The target was the DUF1508 domain-containing protein from Microlunatus sp. Gsoil 973.

Target sequence: MNAEEQSYDLQRLVRWQDSGATWRVLSDRKGTVSIALCRCDDESEEVDRLISDAPDLLDFVRTRQTGDLDQSE

Starting minibinder sequence: SRRLRRELRRAYEELKRATSRRSIRRAALAVVRVLEQMEGLDKEDFERGMGRSIKKLREGKKVSERFIKQLLYVAKKQLEKN

A model of the two together, with the target as the first chain:
């Protein structure tokens, strides 16, 4: 009944991405991913990290690899 | 608000068509100014992710093409959601 909503983890990543920031997958191991949340600058500095096993997040990042629009997909 | 959406649309279109460094900077600053007023944008995430590049833009320093693309993306998302 309420399974239609995005997980908290995916909502967090999408909110970060929609604010213009970037991200990249650091590791994907046995259903758990670690994602660096990065500044949109020349250094792409990691400022936070999201670790998750949410299925919808896993599907989202496996099709994109990064949040950089130049490398979408 | 309708006024802010109109202003954002105008600045967005100006930034999309800008080709000189001066016109790109002017249009990008206009986009930032409007985005900072919009309720639909998570301001904490915006500052954390883009704030360093925005500071460079305000200081007249060189900013990356990547930053401009991301700024256009944020504006487009706000126009679509609000």
């Amino acid at each position: 009944m309420n399974a239609e909503e995005q997980s908290y983890d995916l909502q967090r990543l999408v909110r970060w991405q929609d604010s213009g920031a970037t991200w990249r997958v650091l590791s994907d191991r046995k259903g758990t991913v670690s994602i660096a949340l990065c500044r949109c600058d020349d250094e792409s500095e990691e400022v936070d990290r999201l670790i998750s096993d949410a299925p919808d997040l896993l599907d989202f990042v496996r099709t994109r690899q990064t949040g950089d629009l130049d490398q979408s997909e | 608000s309708r006024r802010l959406r109109r202003e954002l649309r105008r600045a967005y279109e100006e930034l999309k068509r800008a080709t000189s460094r001066r016109s790109i900077r002017r249009a990008a600053l206009a986009v930032v100014r409007v985005l900072e007023q919009m309720e639909g944008l998570d301001k904490e995430d915006f500052e954390r992710g883009m704030g360093r590049s925005i500071k460079k833009l305000r200081e007249g320093k060189k900013v990356s093409e990547r930053f401009i693309k991301q700024l256009l993306y944020v504006a487009k998302k706000q126009l679509e959601k609000n």

Every structure and outcome described here was predicted by computation, and none was measured in an experiment.

## Design 1: G49R

The mutation G49R, in the binder's third helix, scored far below the running best, which was still the starting design. Gly49 had made a backbone-to-backbone hydrogen bond with the target's Cys40. With arginine there, the binder could not be placed reliably on the target. Such a close approach of main chains probably left no room for a long side chain.

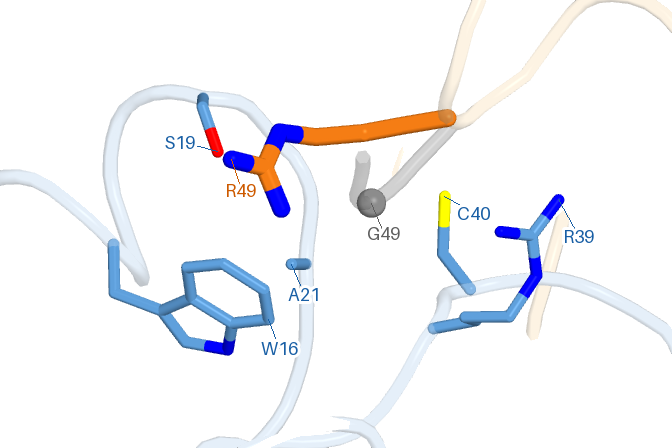
G49R near the target's Trp16, Ser19, Ala21, Arg39 and Cys40, with the old side chain gray, the new one orange and target residues blue. The close-ups each come from a single predicted structure, whose polar contacts are dashed; the text counts only contacts that most of the models share.

## Design 2: R52I

R52I, a turn further along that helix, scored level with the running best and was not kept. Arg52 had formed salt bridges with the target's Asp41 and Glu45 while lying against the like-charged Arg39. Isoleucine retained only the Arg39 contact. Losing the salt bridges may have been offset by relief from the repulsion.

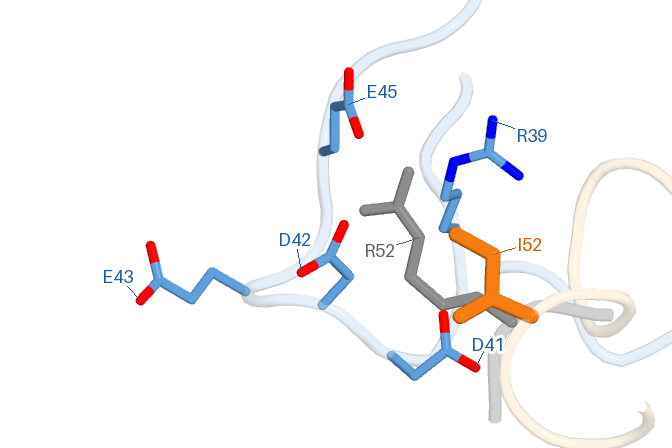
R52I with the target's Arg39, Asp41 and Glu45.

## Design 3: G49V

With G49V, the design fell far below the running best. Valine touched the target's Trp16, Gly20 and Ala21, but the backbone hydrogen bond to Cys40 disappeared. The binder's Asp45 also lost its salt bridge to the target's Arg12, and the binder's Met50 came away from Gly20. Even this compact, branched side chain seemed to wedge the helix out of position, so Gly49 stayed.

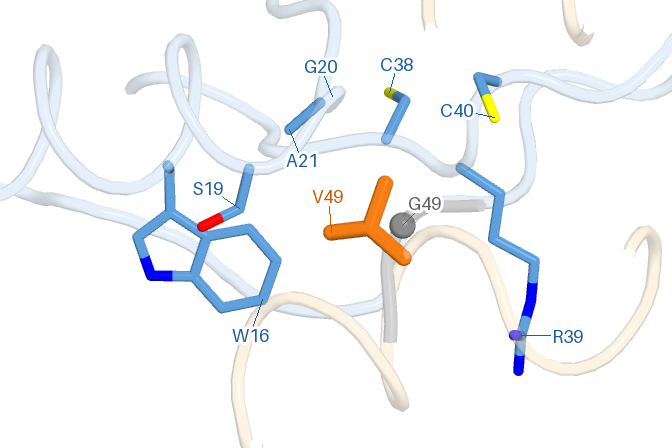
G49V among the target's Trp16, Gly20, Ala21 and Cys40.

## Design 4: K77R

Making K77R in the binder's fourth helix left the score essentially unchanged. Lys77 had only grazed the target's Asp18, whereas arginine formed a salt bridge with it, and the binder's Arg52 gained another with the target's Glu43. Ion pairs exposed to water often add little, which may explain the result. Lysine was retained.

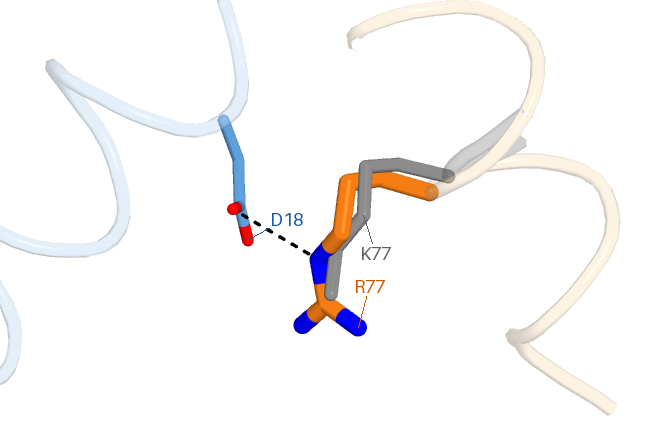
K77R beside the target's Asp18.

## Design 5: V74A

V74A, also in the fourth helix, scored above the running best and replaced it. Both valine and alanine rested against the target's Ser19, but the surrounding contacts shifted. The binder's Ser53 moved its hydrogen bond from the target's Cys40 backbone to Asp41. The binder's Arg66 gave up the target's Ser44 and settled against Asp41 and Glu43, while the binder's Tyr73 lost its hydrogen bond to Asp18. The smaller side chain plausibly let the helix sit more comfortably over Ser19.

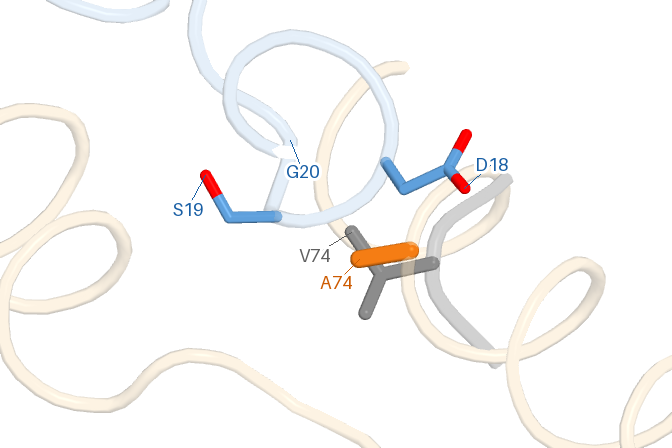
V74A facing the target's Asp18, Ser19 and Gly20.

## Design 6: G49Q

The G49Q design scored far below the running best and was discarded. Where glycine had hydrogen-bonded to the backbone of the target's Cys40, glutamine left the model without a dependable binding arrangement. Charged, hydrophobic and neutral polar replacements had now all fared badly, pointing to lack of space as the common cause.

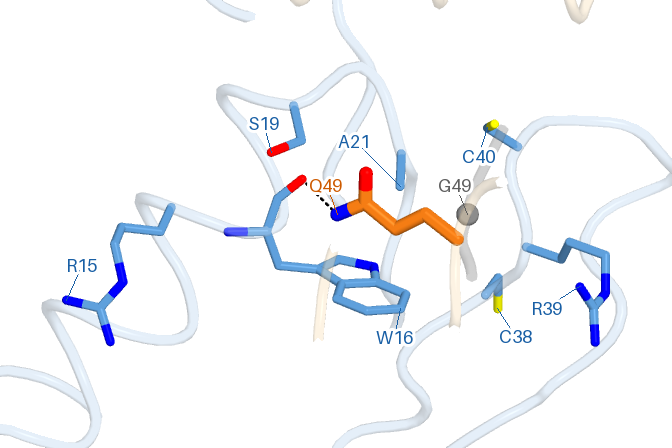
G49Q near the target's Trp16, Ser19, Ala21 and Cys40.

## Design 7: D45S

D45S, in the third helix, came out above the running best and was carried forward with Ala74. By this stage the binder's Asp45 lay against the target's Trp16 without its original salt bridge to Arg12. Serine kept the Trp16 contact, and the binder's Arg66 eased away from the target's Glu43. A small neutral group may have suited the indole better than an unpaired carboxylate, though the contacts gave no clear explanation.

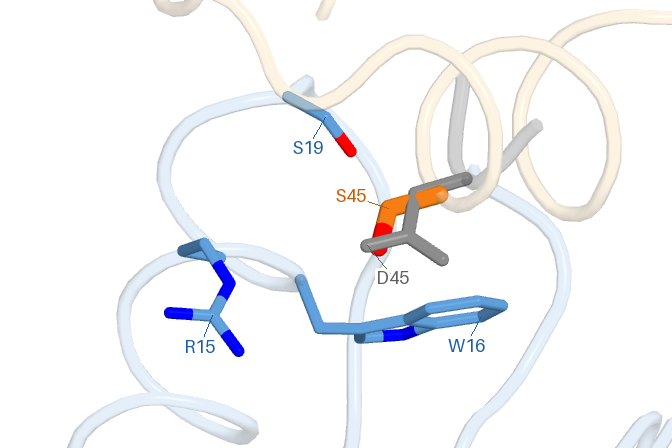
D45S beside the target's Arg15, Trp16 and Ser19.

## Design 8: D42Y

Introducing D42Y, in the loop before the binder's third helix, put the design below the running best. The binder's Asp42 had both touched the target's Arg15 and formed a salt bridge with it. Tyrosine still lay against Arg15 but could not pair with its charge. Among other rearrangements, the binder's Arg48 lost its backbone hydrogen bond to the target's Arg39. This ion pair appeared to matter, and aspartate stayed.

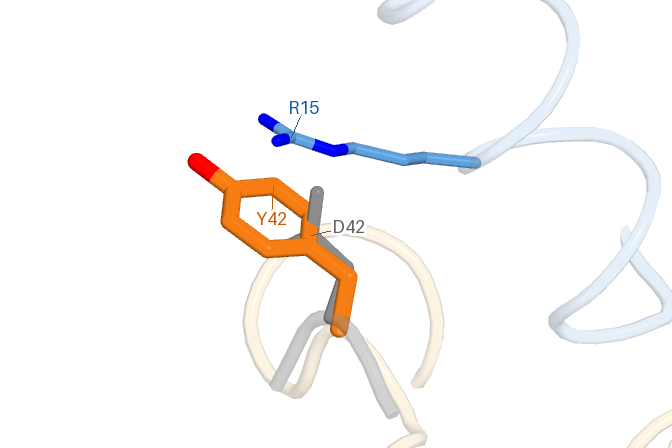
D42Y next to the target's Arg15.

## Design 9: K81R

K81R, near the binder's C-terminus in the fourth helix, scored about even with the running best. Neither lysine nor arginine made lasting contact with the target, so exchanging one positive side chain for another had little to act on. The mutation was not adopted.

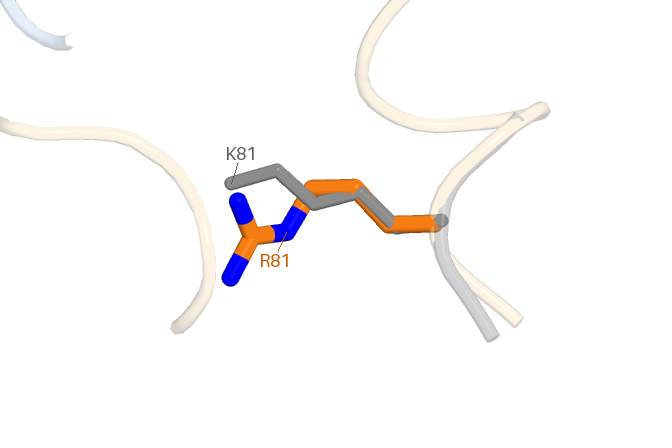
K81R, with no target residue close enough to be drawn.

## Design 10: A74V

The reversal A74V scored far below the running best, so alanine remained. Valine touched the target's Ser19 just as alanine had. However, the binder's Asp42 no longer lay against the target's Arg15, and the binder's Arg66 lost its contact with Asp41 and its salt bridge to Glu43. Changes this far away suggested that the extra bulk over Ser19 nudged the whole binder, consistent with the earlier preference for alanine.

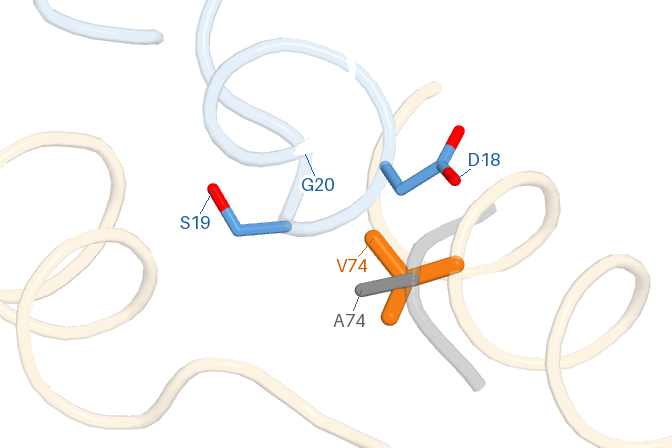
A74V facing the target's Asp18, Ser19 and Gly20.

## Design 11: R52Q

The score after R52Q matched the running best fairly closely, and arginine was kept. Glutamine preserved this third-helix position's contact with the target's Arg39, shedding both the like-charge pairing and the salt bridge to the target's Glu45. The binder's Ser64 picked up a hydrogen bond to the target's Asp41. As with isoleucine, the positive charge seemed dispensable.

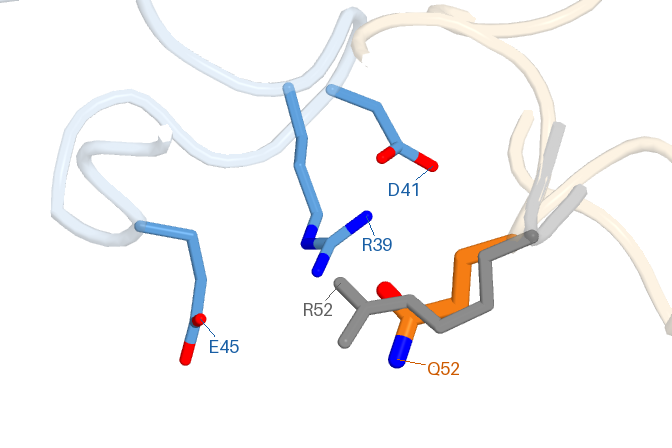
R52Q with the target's Arg39, Asp41 and Glu45.

## Design 12: Q70H

Q70H, in the fourth helix, lifted the score above the running best and joined Ser45 and Ala74. Gln70 had hydrogen-bonded to the backbone of the target's Gly20 and touched Gly20 and Cys40. Histidine preserved all of this, added a hydrogen bond to the Leu69 backbone, and nestled against Thr22, Asp68 and Leu69. Its flat ring, with a nitrogen on either side, apparently filled this recess while bridging separate target loops.

Nearby, the binder's Ser53 returned to the target's Cys40 backbone. The binder's Arg66 traded its Glu43 salt bridge for contact with Cys40 and a hydrogen bond to the Asp41 backbone.

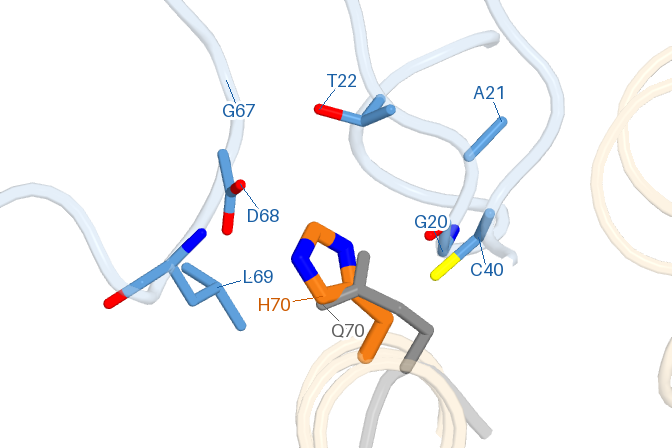
Q70H among the target's Gly20, Thr22, Cys40, Asp68 and Leu69.

## Design 13: S45D

Restoring aspartate with S45D gave a score on a par with the running best, and serine stayed. Aspartate kept the contact with the target's Trp16 and this time formed the salt bridge to Arg12, while the binder's Arg66 slipped off the target's Cys40. Having a partner for its charge may explain why aspartate now equalled serine. The earlier advantage of serine evidently depended on context.

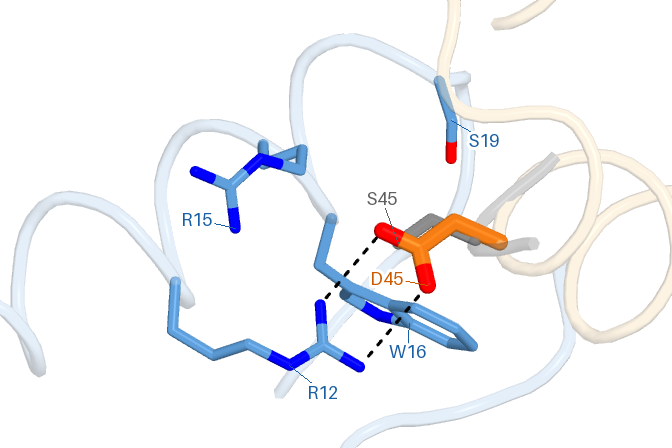
S45D with the target's Arg12, Arg15 and Trp16.

## Design 14: Y73K

Y73K, in the fourth helix, scored below the running best and was dropped. Tyr73 had spanned the target's Gln17 and Leu69, hydrogen-bonding to Gln17. Lysine held on to Leu69 alone, and the binder's Arg66 lost close contact with the target's Cys40 and Asp68. A slender, flexible chain probably could not replace the broad ring and its hydroxyl, despite the acidic target residues nearby.

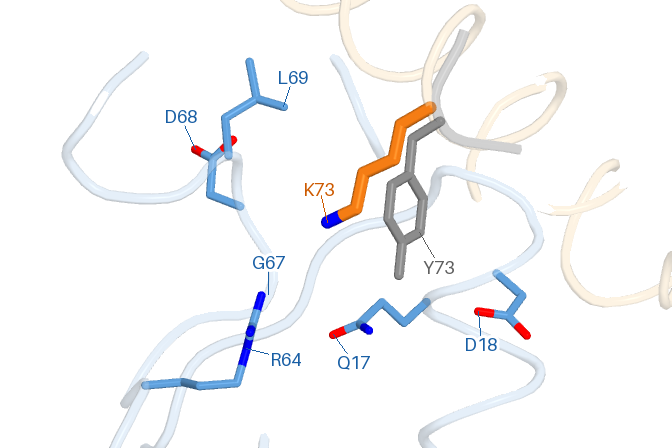
Y73K near the target's Gln17, Asp18, Asp68 and Leu69.

## Design 15: K81E

The charge reversal K81E scored much the same as the running best and was not retained. The binder's Lys81 only brushed the target's Asp18 in this model, and glutamate had no persistent partner. This end of the fourth helix seemed too peripheral for its charge to matter.

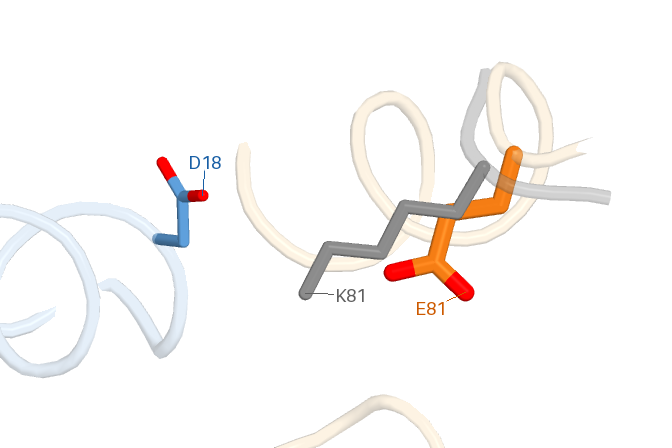
K81E and the target's Asp18.

## Design 16: L41I

L41I, in the loop leading into the binder's third helix, moved the score neither above nor below the running best to any real degree. Isoleucine covered the target's Ser19 as leucine had, suggesting that either branching pattern could supply the nonpolar surface. Leucine was kept.

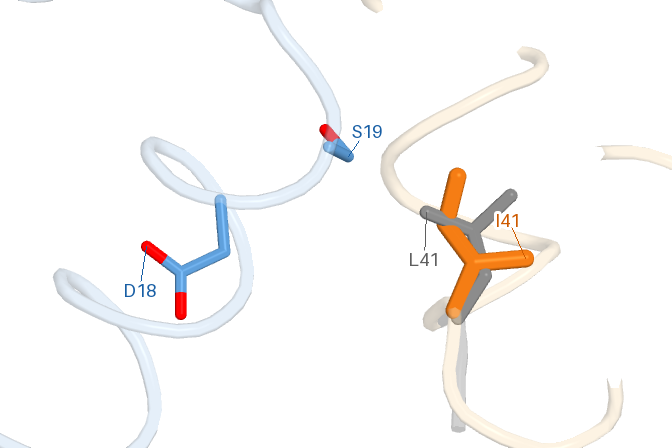
L41I beside the target's Asp18 and Ser19.

## Design 17: L41K

With L41K, the design scored below the running best and was set aside. Lysine gave up leucine's contact with the target's Ser19 and found no stable replacement. The binder's Arg66 also drew back from the target's Cys40 and Asp68, while the binder's Phe67 came against Cys40. A charged side chain likely preferred water to this spot, loosening the cover over Ser19 that both leucine and isoleucine had provided.

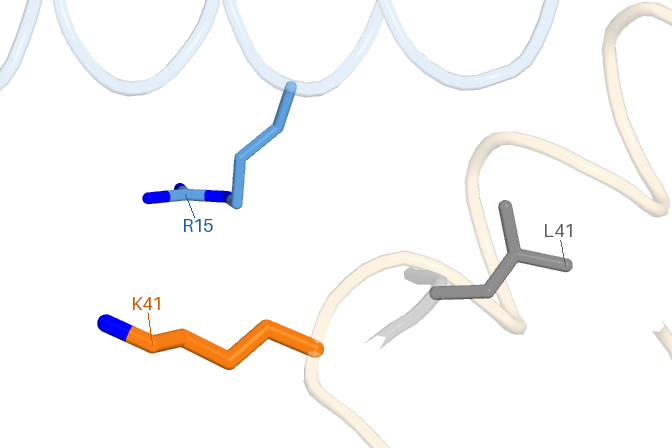
L41K near the target's Arg15, with the old binder superimposed on the new pose.

## Design 18: F46D

F46D, in the third helix, landed far below the running best and was not kept. Phe46 had pressed against the target's Ser19, whereas aspartate made no sustained target contact. Neighboring contacts went too: the binder's Leu41, Asp42 and Ser45 no longer rested against the target's Ser19, Arg15 and Trp16, respectively. A new salt bridge between the binder's Lys56 and the target's Asp42 did not compensate. The phenyl ring probably supported this whole patch, a role for which a short, charged side chain was poorly suited.

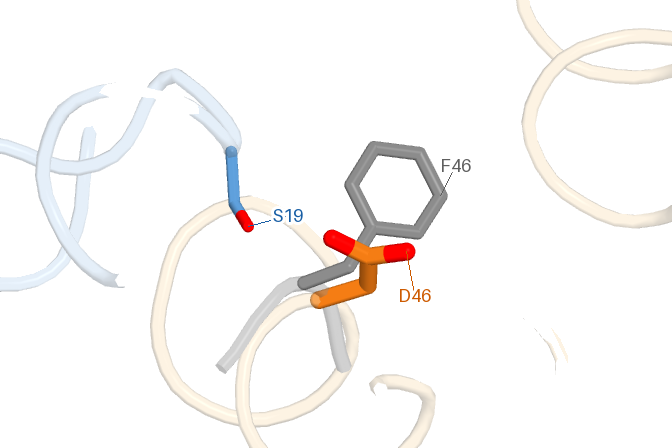
F46D facing the target's Ser19.

## The final design

The best design overall was design 12, which carried V74A, D45S and Q70H. It scored far above the starting design, and its interface was predicted with confidence.

Final sequence: SRRLRRELRRAYEELKRATSRRSIRRAALAVVRVLEQMEGLDKESFERGMGRSIKKLREGKKVSERFIKHLLYAAKKQLEKN

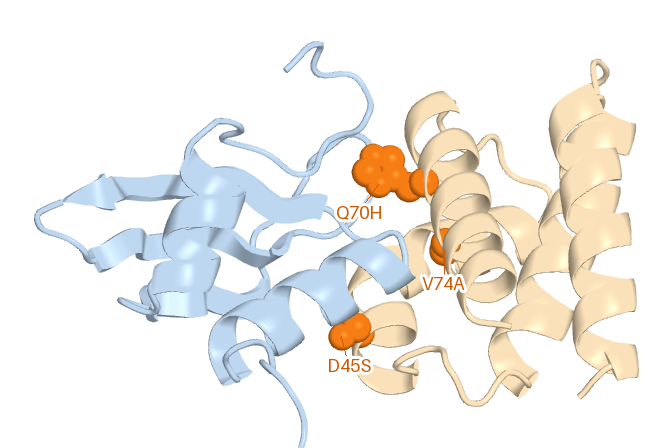
The whole final complex, with the target pale blue, the binder pale orange and side chains that differ from the start shown as orange spheres.

## What the predictions favored

The predictions favored a close fit over the target's Ser19, Gly20 and Cys40. Binder position 49 called for glycine, whose backbone met that of Cys40, and every larger residue tried there was strongly disfavored. Around Ser19, the preferred arrangement was phenylalanine at binder position 46, leucine or isoleucine at 41, and the small alanine at 74. Aspartate at 46, lysine at 41 and the bulkier valine at 74 were the changes to avoid.

Polar groups were favored where they had well-placed partners. Histidine at binder position 70 linked the backbones of the target's Gly20 and Leu69, tyrosine at 73 spanned Gln17 and Leu69, and aspartate at 42 paired with Arg15. Position 45, against the target's Trp16, accepted serine, or aspartate when it reached Arg12. The binder's Arg48, Met50, Ser53, Arg66 and Lys69 also contacted the target but were never varied, so their requirements remained untested.

The substitutions at binder positions 52, 77 and 81 made little difference. For predicted binding to this target, extra salt bridges at the rim offered less than keeping the center uncrowded, Ser19 covered by nonpolar side chains, and the target's backbone hydrogen-bonded.